# Antibody mutations against a HigB family toxin

The target is a type II toxin-antitoxin system HigB family toxin from Cyanophyceae.

Target sequence: MHLISVGKLIKAAAQYPNTVEIVKNFAKKVENSNWRNLIDVQADYPSAEAVGRFTVFNIKGNRYRLILAIDYESQVASFKYFLNHADYSKDEWKNDPHY

Starting antibody Fv, numbered sequentially along each chain: VH: EVQLQQSGAELVKPGASVKLSCTASGFDDDDGYTHWVKQRPEQGLEWIGRINILLGTTKYDPKFQGKATITADTSSNTAYLQLSSLTSEDTAVYYCARDDLMGYWGQGTTLTVSS VL: DIVLTQSQKFMSTSVGDRVSVTCKASQNVRDYLAWYQQKPGQSPKALIYSATNRYSGVPDRFTGSGSGTDFTLTISNVQSEDLAEYFCQQSFGLQITFGGGTKLEIK

All structures and effects on binding here are a prediction model's presumably reasonable guesses, and none has been measured.

## The heavy loops and the light-chain edge

What does heavy Y33H do to the starting design? It brings a predicted gain. In CDR-H1, Tyr33 lies against target His2 and Glu31 and hydrogen bonds to Glu31 and the Leu3 backbone. Histidine keeps only the Glu31 bond, while light Tyr32 gains bonds to target Asp71 and Ser74. The smaller ring may let the surrounding loops settle better. This design becomes the template, the best so far, on which further mutations are made.

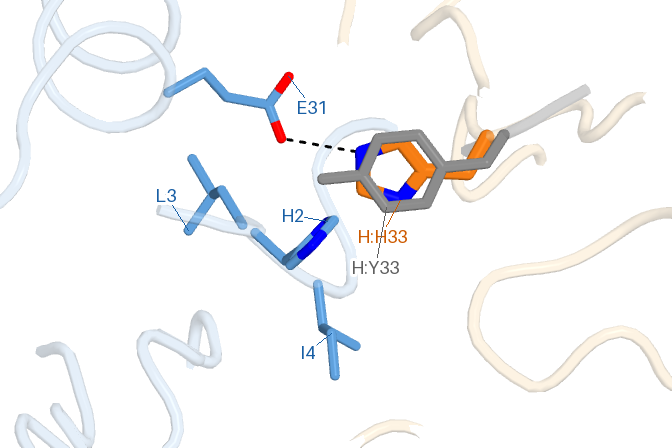
Heavy Y33H near target His2, Leu3, Ile4 and Glu31, with the old side chain gray, the new one orange and target residues blue. Throughout, dashed lines are the polar contacts of just the one model drawn; only those that persist from model to model count as bonds in the text.

How do heavy L54Y, light F92L and light G93Q fare together? The predicted loss is large, so the template stands. In CDR-H2, Leu54 rests on target Val6 and Ile10, whereas tyrosine trades Ile10 for Gly7. In CDR-L3, Leu92 preserves the contact with target Glu73 and Ser74, but Gln93 loses glycine's backbone bond to Ser74. Either poorer hydrophobic fit or a less flexible backbone could be responsible.

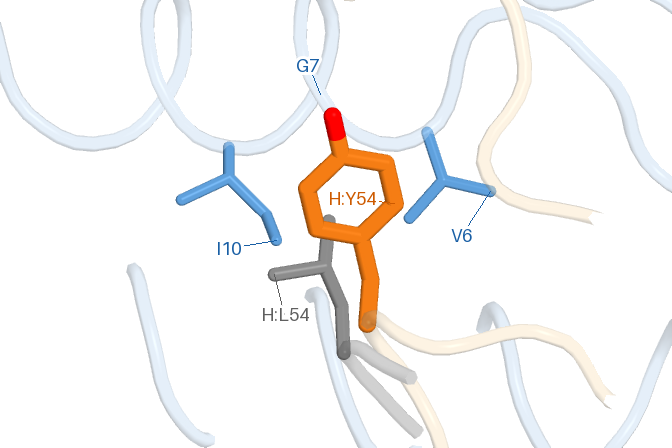
Heavy L54Y beside target Val6, Gly7 and Ile10.

What follows from heavy G32D, heavy M102L and light Y32R? The design is more likely to bind, by the model, and all three enter the template. Heavy Asp32 bonds to the target Gly7 backbone, where glycine made no steady contact. In CDR-L1, Arg32 replaces tyrosine's hydrogen bonds with a salt bridge to target Asp71 and still touches Ser74. Heavy 102 has no steady contact either way. The new polar links may help, though their shares cannot be separated.

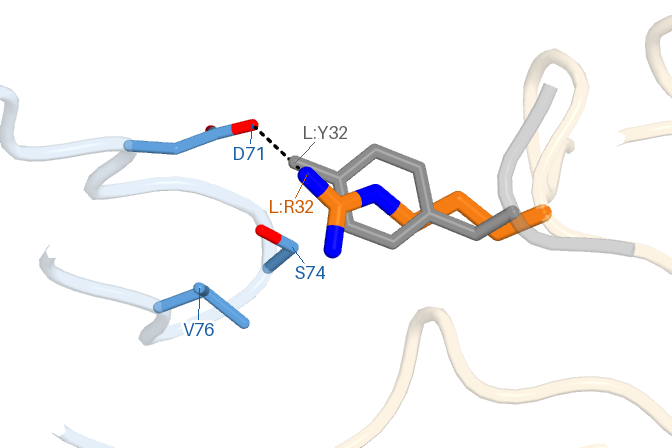
Light Y32R with target Asp71, Ser74 and Val76.

## The target's helices and N-terminus

What happens with heavy D29Q, D32S and L55N? The predicted effect is strongly negative, and the model cannot place the antibody with confidence. In the template, heavy Asp29 pairs with target Lys11, Asp32 bonds to the Gly7 backbone, and Leu55 nestles among Val6, Lys24, Ala27, Lys28 and Glu31. Removing two negative charges and making the leucine polar plausibly undermines the hold on both helices. The template is unchanged.

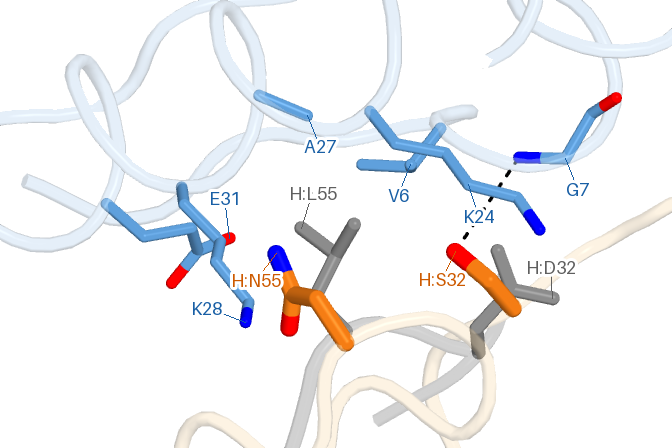
Heavy L55N and D32S with target Val6, Gly7, Lys24, Ala27, Lys28 and Glu31.

And heavy R50H, heavy K59W and light R30H? This variant is much less likely to bind, by the model, and is dropped. At heavy 50, histidine keeps target His2 but loses arginine's Met1 backbone bond and Glu31 salt bridge. Heavy Trp59 only grazes target Asn34, where lysine bonded to the Glu31 backbone. Light His30 hydrogen bonds to target Glu73 in place of salt bridges to Asp71 and Glu73. Shorter, mostly neutral histidines probably serve these acidic partners poorly.

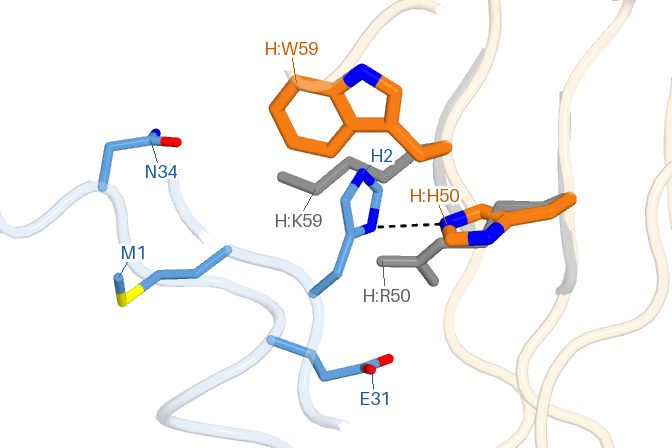
Heavy R50H and K59W with target Met1, His2, Glu31 and Asn34.

Where do heavy L54W, heavy T57K and light L94Y lead? They give a large predicted loss, with no reliable binding arrangement, and are discarded. In the template, heavy Leu54 covers target Val6 and Ile10, heavy Thr57 touches Lys28 and bonds to Glu31, and light Leu94 meets His2 and Gln75. The larger rings may crowd the interface, and the new lysine may repel target Lys28.

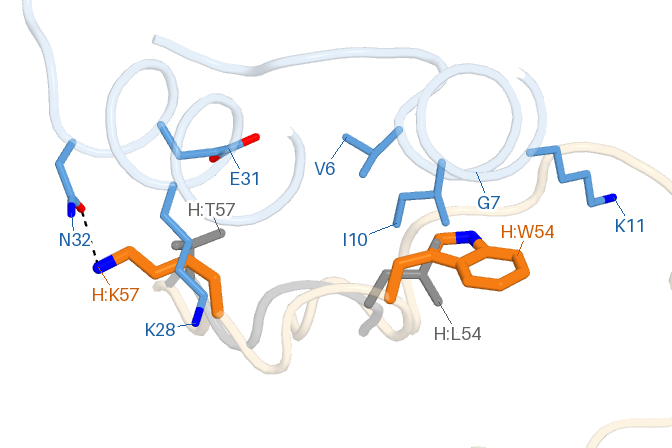
Heavy L54W and T57K with target Val6, Gly7, Ile10, Lys11, Lys28, Glu31 and Asn32.

## The CDR3 loops

What does light L94Q do alone? The predicted effect is neutral, and the template keeps leucine. Glutamine retains the backbone bond to target His2 and the contact with Gln75, and adds hydrogen bonds to Asn34 and Gln75. Meanwhile, heavy Lys59 loses its bond to the target Glu31 backbone. Extra hydrogen bonds need not pay off, perhaps because they replace bonds to water.

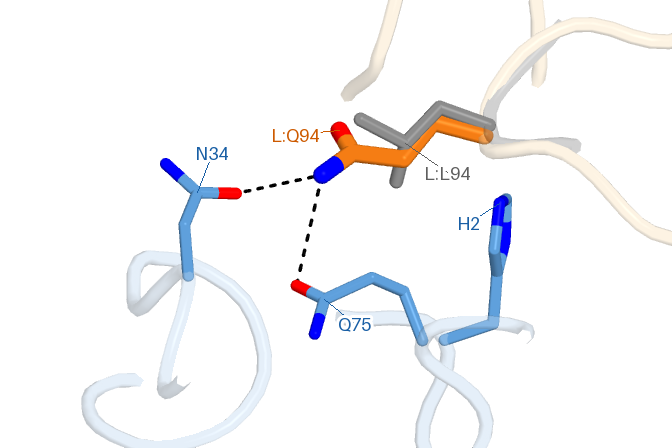
Light L94Q near target His2, Asn34 and Gln75.

What if light L94Q comes with heavy D99I and light F92M? The result is a predicted gain, and all three are carried forward. Light Met92 lies against target Glu73 and Ser74, as phenylalanine did. Light Gln94 now lacks steady target contact, as heavy 99 in CDR-H3 does before and after. The additions appear in CDR-H1: Asp29 touches target Lys8, Asp30 bonds to Ser5, and Asp32 bonds to the Val6 backbone. The benefit may be indirect, since the mutated residues' own contacts do not explain it.

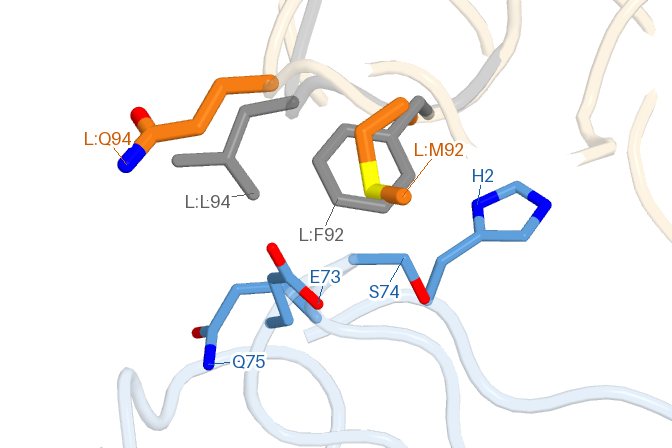
Light F92M and L94Q with target His2, Glu73, Ser74 and Gln75.

## Around target Val6, Glu31 and Ser74

How does the template respond to heavy D30E, L55R and T57A? The predicted effect is sharply negative, leaving no dependable placement of the antibody, and none is kept. Heavy Asp30 normally engages target Ser5 and Lys8, and glutamate keeps the charge but alters the reach. Alanine cannot make Thr57's side-chain bond to target Glu31. Arginine at heavy 55 would bring positive charge to a hydrophobic site flanked by target Lys24 and Lys28, a plausible mismatch.

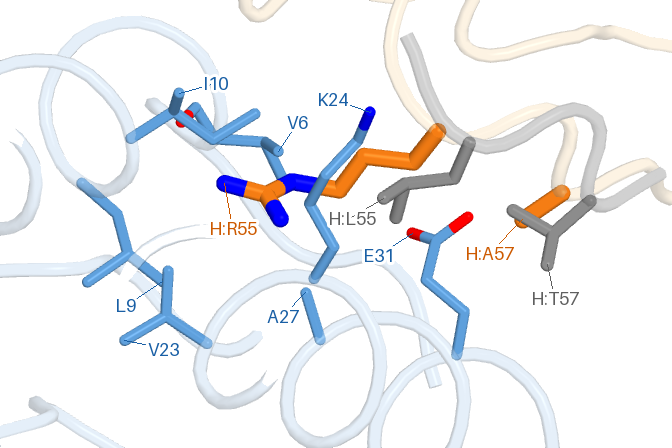
Heavy L55R and T57A, with the variant laid onto the template's pose, near target Val6, Leu9, Ile10, Val23, Lys24, Ala27 and Glu31.

What is the effect of light R32N? Predicted binding is essentially unchanged, so arginine stays. In this template, light Arg32 leans on target Ser74 without its earlier Asp71 salt bridge, and the shorter asparagine just brushes Ser74. Neither length nor positive charge seems essential here.

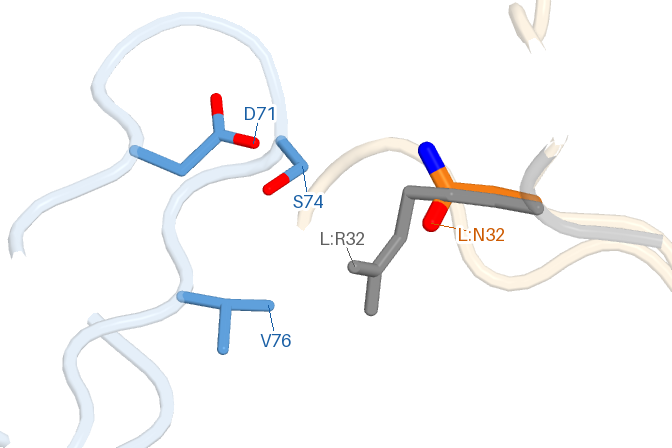
Light R32N beside target Asp71, Ser74 and Val76.

What comes of heavy D32T, N52G and L101D? By the model, the variant is far less likely to bind, and the template holds. Heavy Thr32 loses aspartate's bonds to the target Val6 and Gly7 backbone, and heavy Asp30 lets go of Ser5. Heavy Asn52's faint contacts with target Leu3, Val6 and Glu31 disappear, as does Leu101's with Ile4. Aspartate suits the exposed backbone NH groups at the start of a helix, so its removal is a reasonable but unproven cause.

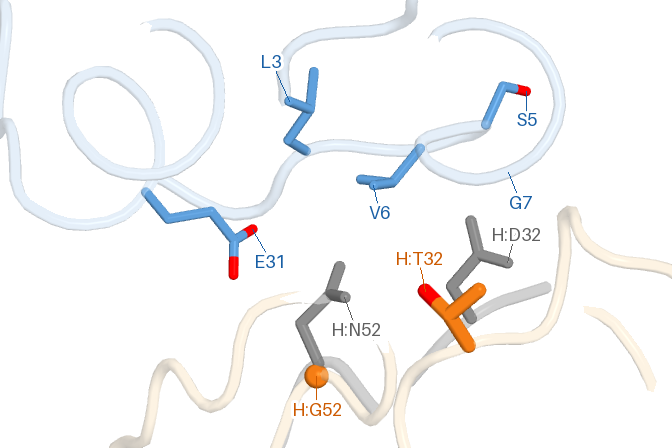
Heavy D32T and N52G with target Leu3, Ser5, Val6, Gly7 and Glu31.

How about heavy R50Y, heavy D100R and light R30T? They produce a steep predicted loss and are set aside. Heavy Tyr50 only skims target Met1, His2 and Glu31, all of which arginine engaged. Heavy Arg100 touches target Val76, abandoning aspartate's contacts with His2 and Ile4. Light Thr30 gives up the salt bridges to target Asp71 and Glu73, and heavy Asp32 loses its bonds to the helix. A few contacts form elsewhere, apparently without compensating.

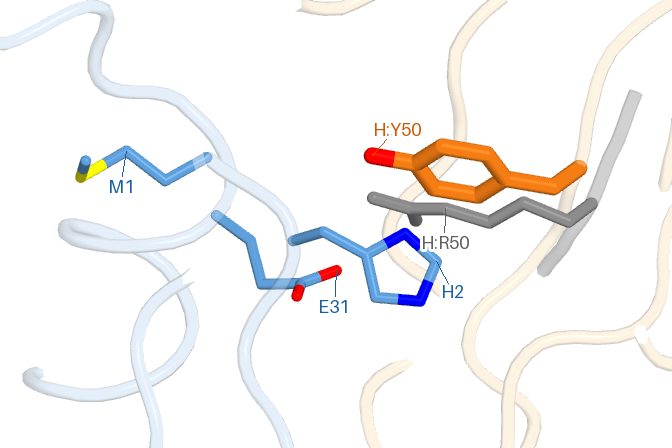
Heavy R50Y facing target Met1, His2 and Glu31.

What does heavy L55W do by itself? Its predicted effect is strongly negative, so leucine remains. Tryptophan keeps target Val6, Ala27 and Lys28, reaches Ile10 and bonds to Glu31, but leaves Lys24. The antibody shifts, breaking the bonds from heavy Asp30 to target Ser5, His33 to His2, and Arg50 to Met1. The ring seems too bulky for this site. Together with the asparagine and arginine variants, this suggests a need for a medium-sized hydrophobic side chain.

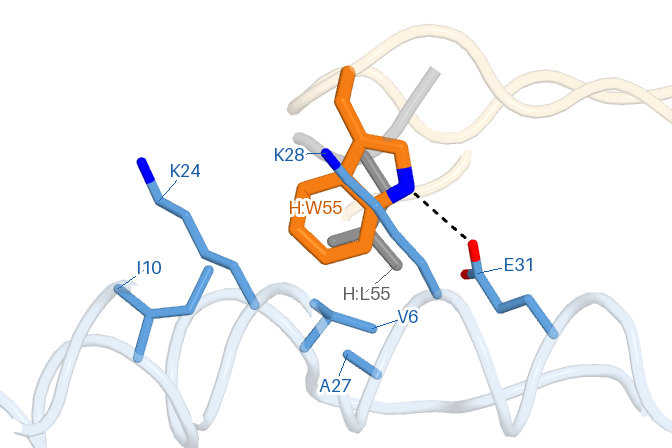
Heavy L55W among target Val6, Ile10, Lys24, Ala27, Lys28 and Glu31.

What happens when heavy H33Y restores the starting residue? The design is less likely to bind, by the model, and histidine is retained. Heavy His33 bonds to both target His2 and Glu31 in this template. Tyrosine swaps the His2 bond for one to the Leu3 backbone, and heavy Asn52 gains a bond to Glu31. However, heavy Arg50 loses its Met1 bond and Glu31 salt bridge, and Leu55 parts from Glu31. As the first round suggested, the larger ring may disturb its neighbors.

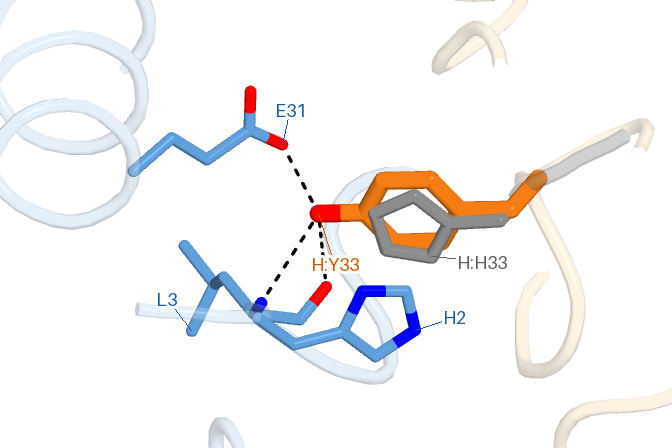
Heavy H33Y with target His2, Leu3 and Glu31.

What do heavy T57E, heavy K59R and light R32Y yield? A predicted loss results, leaving the template in place. Heavy Glu57 bonds to target Asn32 instead of Glu31, while still lying against Glu31's like charge. Heavy Arg59 bonds to the backbone of target Met1, a residue lysine simply touched, and Arg50 loses its own bond there. Light Tyr32 adds bonds to target Asp71 and Ser74. Charge repulsion or competition for Met1 may outweigh those additions.

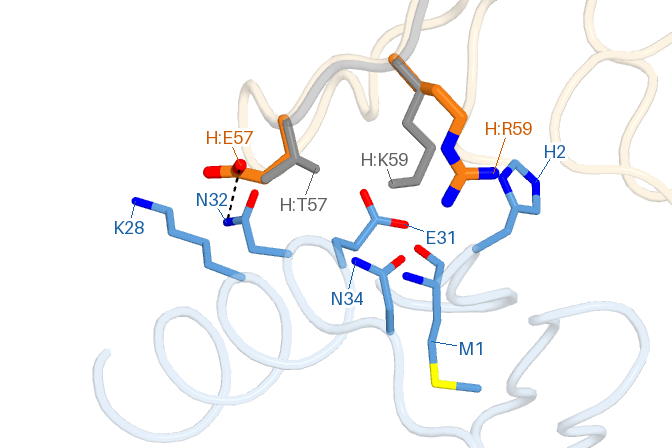
Heavy T57E and K59R with target Met1, His2, Lys28, Glu31, Asn32 and Asn34.

And light R32F? There is no appreciable predicted gain or loss, and the template keeps arginine. Phenylalanine rests against target Ser74 just as arginine does. Since charged, polar and aromatic side chains fare alike in single swaps, this position appears tolerant.

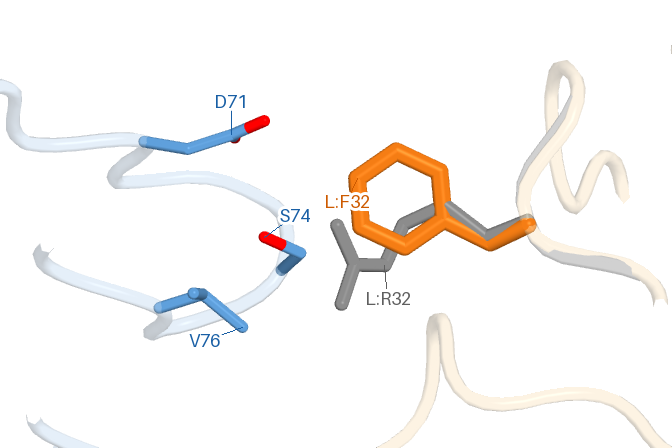
Light R32F next to target Asp71, Ser74 and Val76.

## What the target wants from a binder

The best design is the template from round eight, carrying heavy G32D, Y33H, D99I and M102L with light Y32R, F92M and L94Q. By the model, it is far more likely to bind than the starting design, and its interface is confidently predicted.

Its sequence is: VH: EVQLQQSGAELVKPGASVKLSCTASGFDDDDDHTHWVKQRPEQGLEWIGRINILLGTTKYDPKFQGKATITADTSSNTAYLQLSSLTSEDTAVYYCARIDLLGYWGQGTTLTVSS VL: DIVLTQSQKFMSTSVGDRVSVTCKASQNVRDRLAWYQQKPGQSPKALIYSATNRYSGVPDRFTGSGSGTDFTLTISNVQSEDLAEYFCQQSMGQQITFGGGTKLEIK

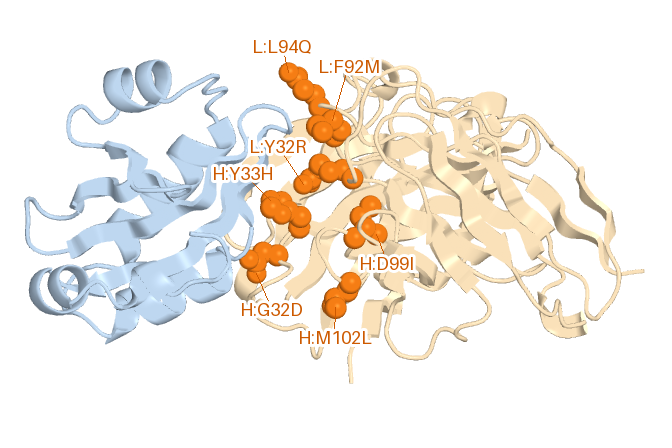
The whole final complex, with the target pale blue, the binder pale orange and side chains that differ from the start as orange spheres.

The predictions favor aspartates at heavy 29, 30 and 32, facing target Lys11, Lys8 and the backbone at the start of their helix. They favor leucines at heavy 54 and 55, covering target Val6, Ile10 and Ala27. Around target His2 and Glu31, they favor a polar network of heavy His33, Arg50, Thr57 and Asp100. Light Arg30 supplies positive charge for target Asp71 and Glu73, while light 32 and 94 accept some variety.

The clearest things to avoid are tryptophan at heavy 55 and tyrosine at heavy 33, each a predicted loss on its own. Aromatics at heavy 54, polar or charged residues at heavy 55 and 57 other than the native threonine at 57, and removal of the interface's paired charges also look unfavorable, though that evidence comes from combined mutations. Overall, the predictions favor side chains that fit without displacing their neighbors over those that merely add contacts.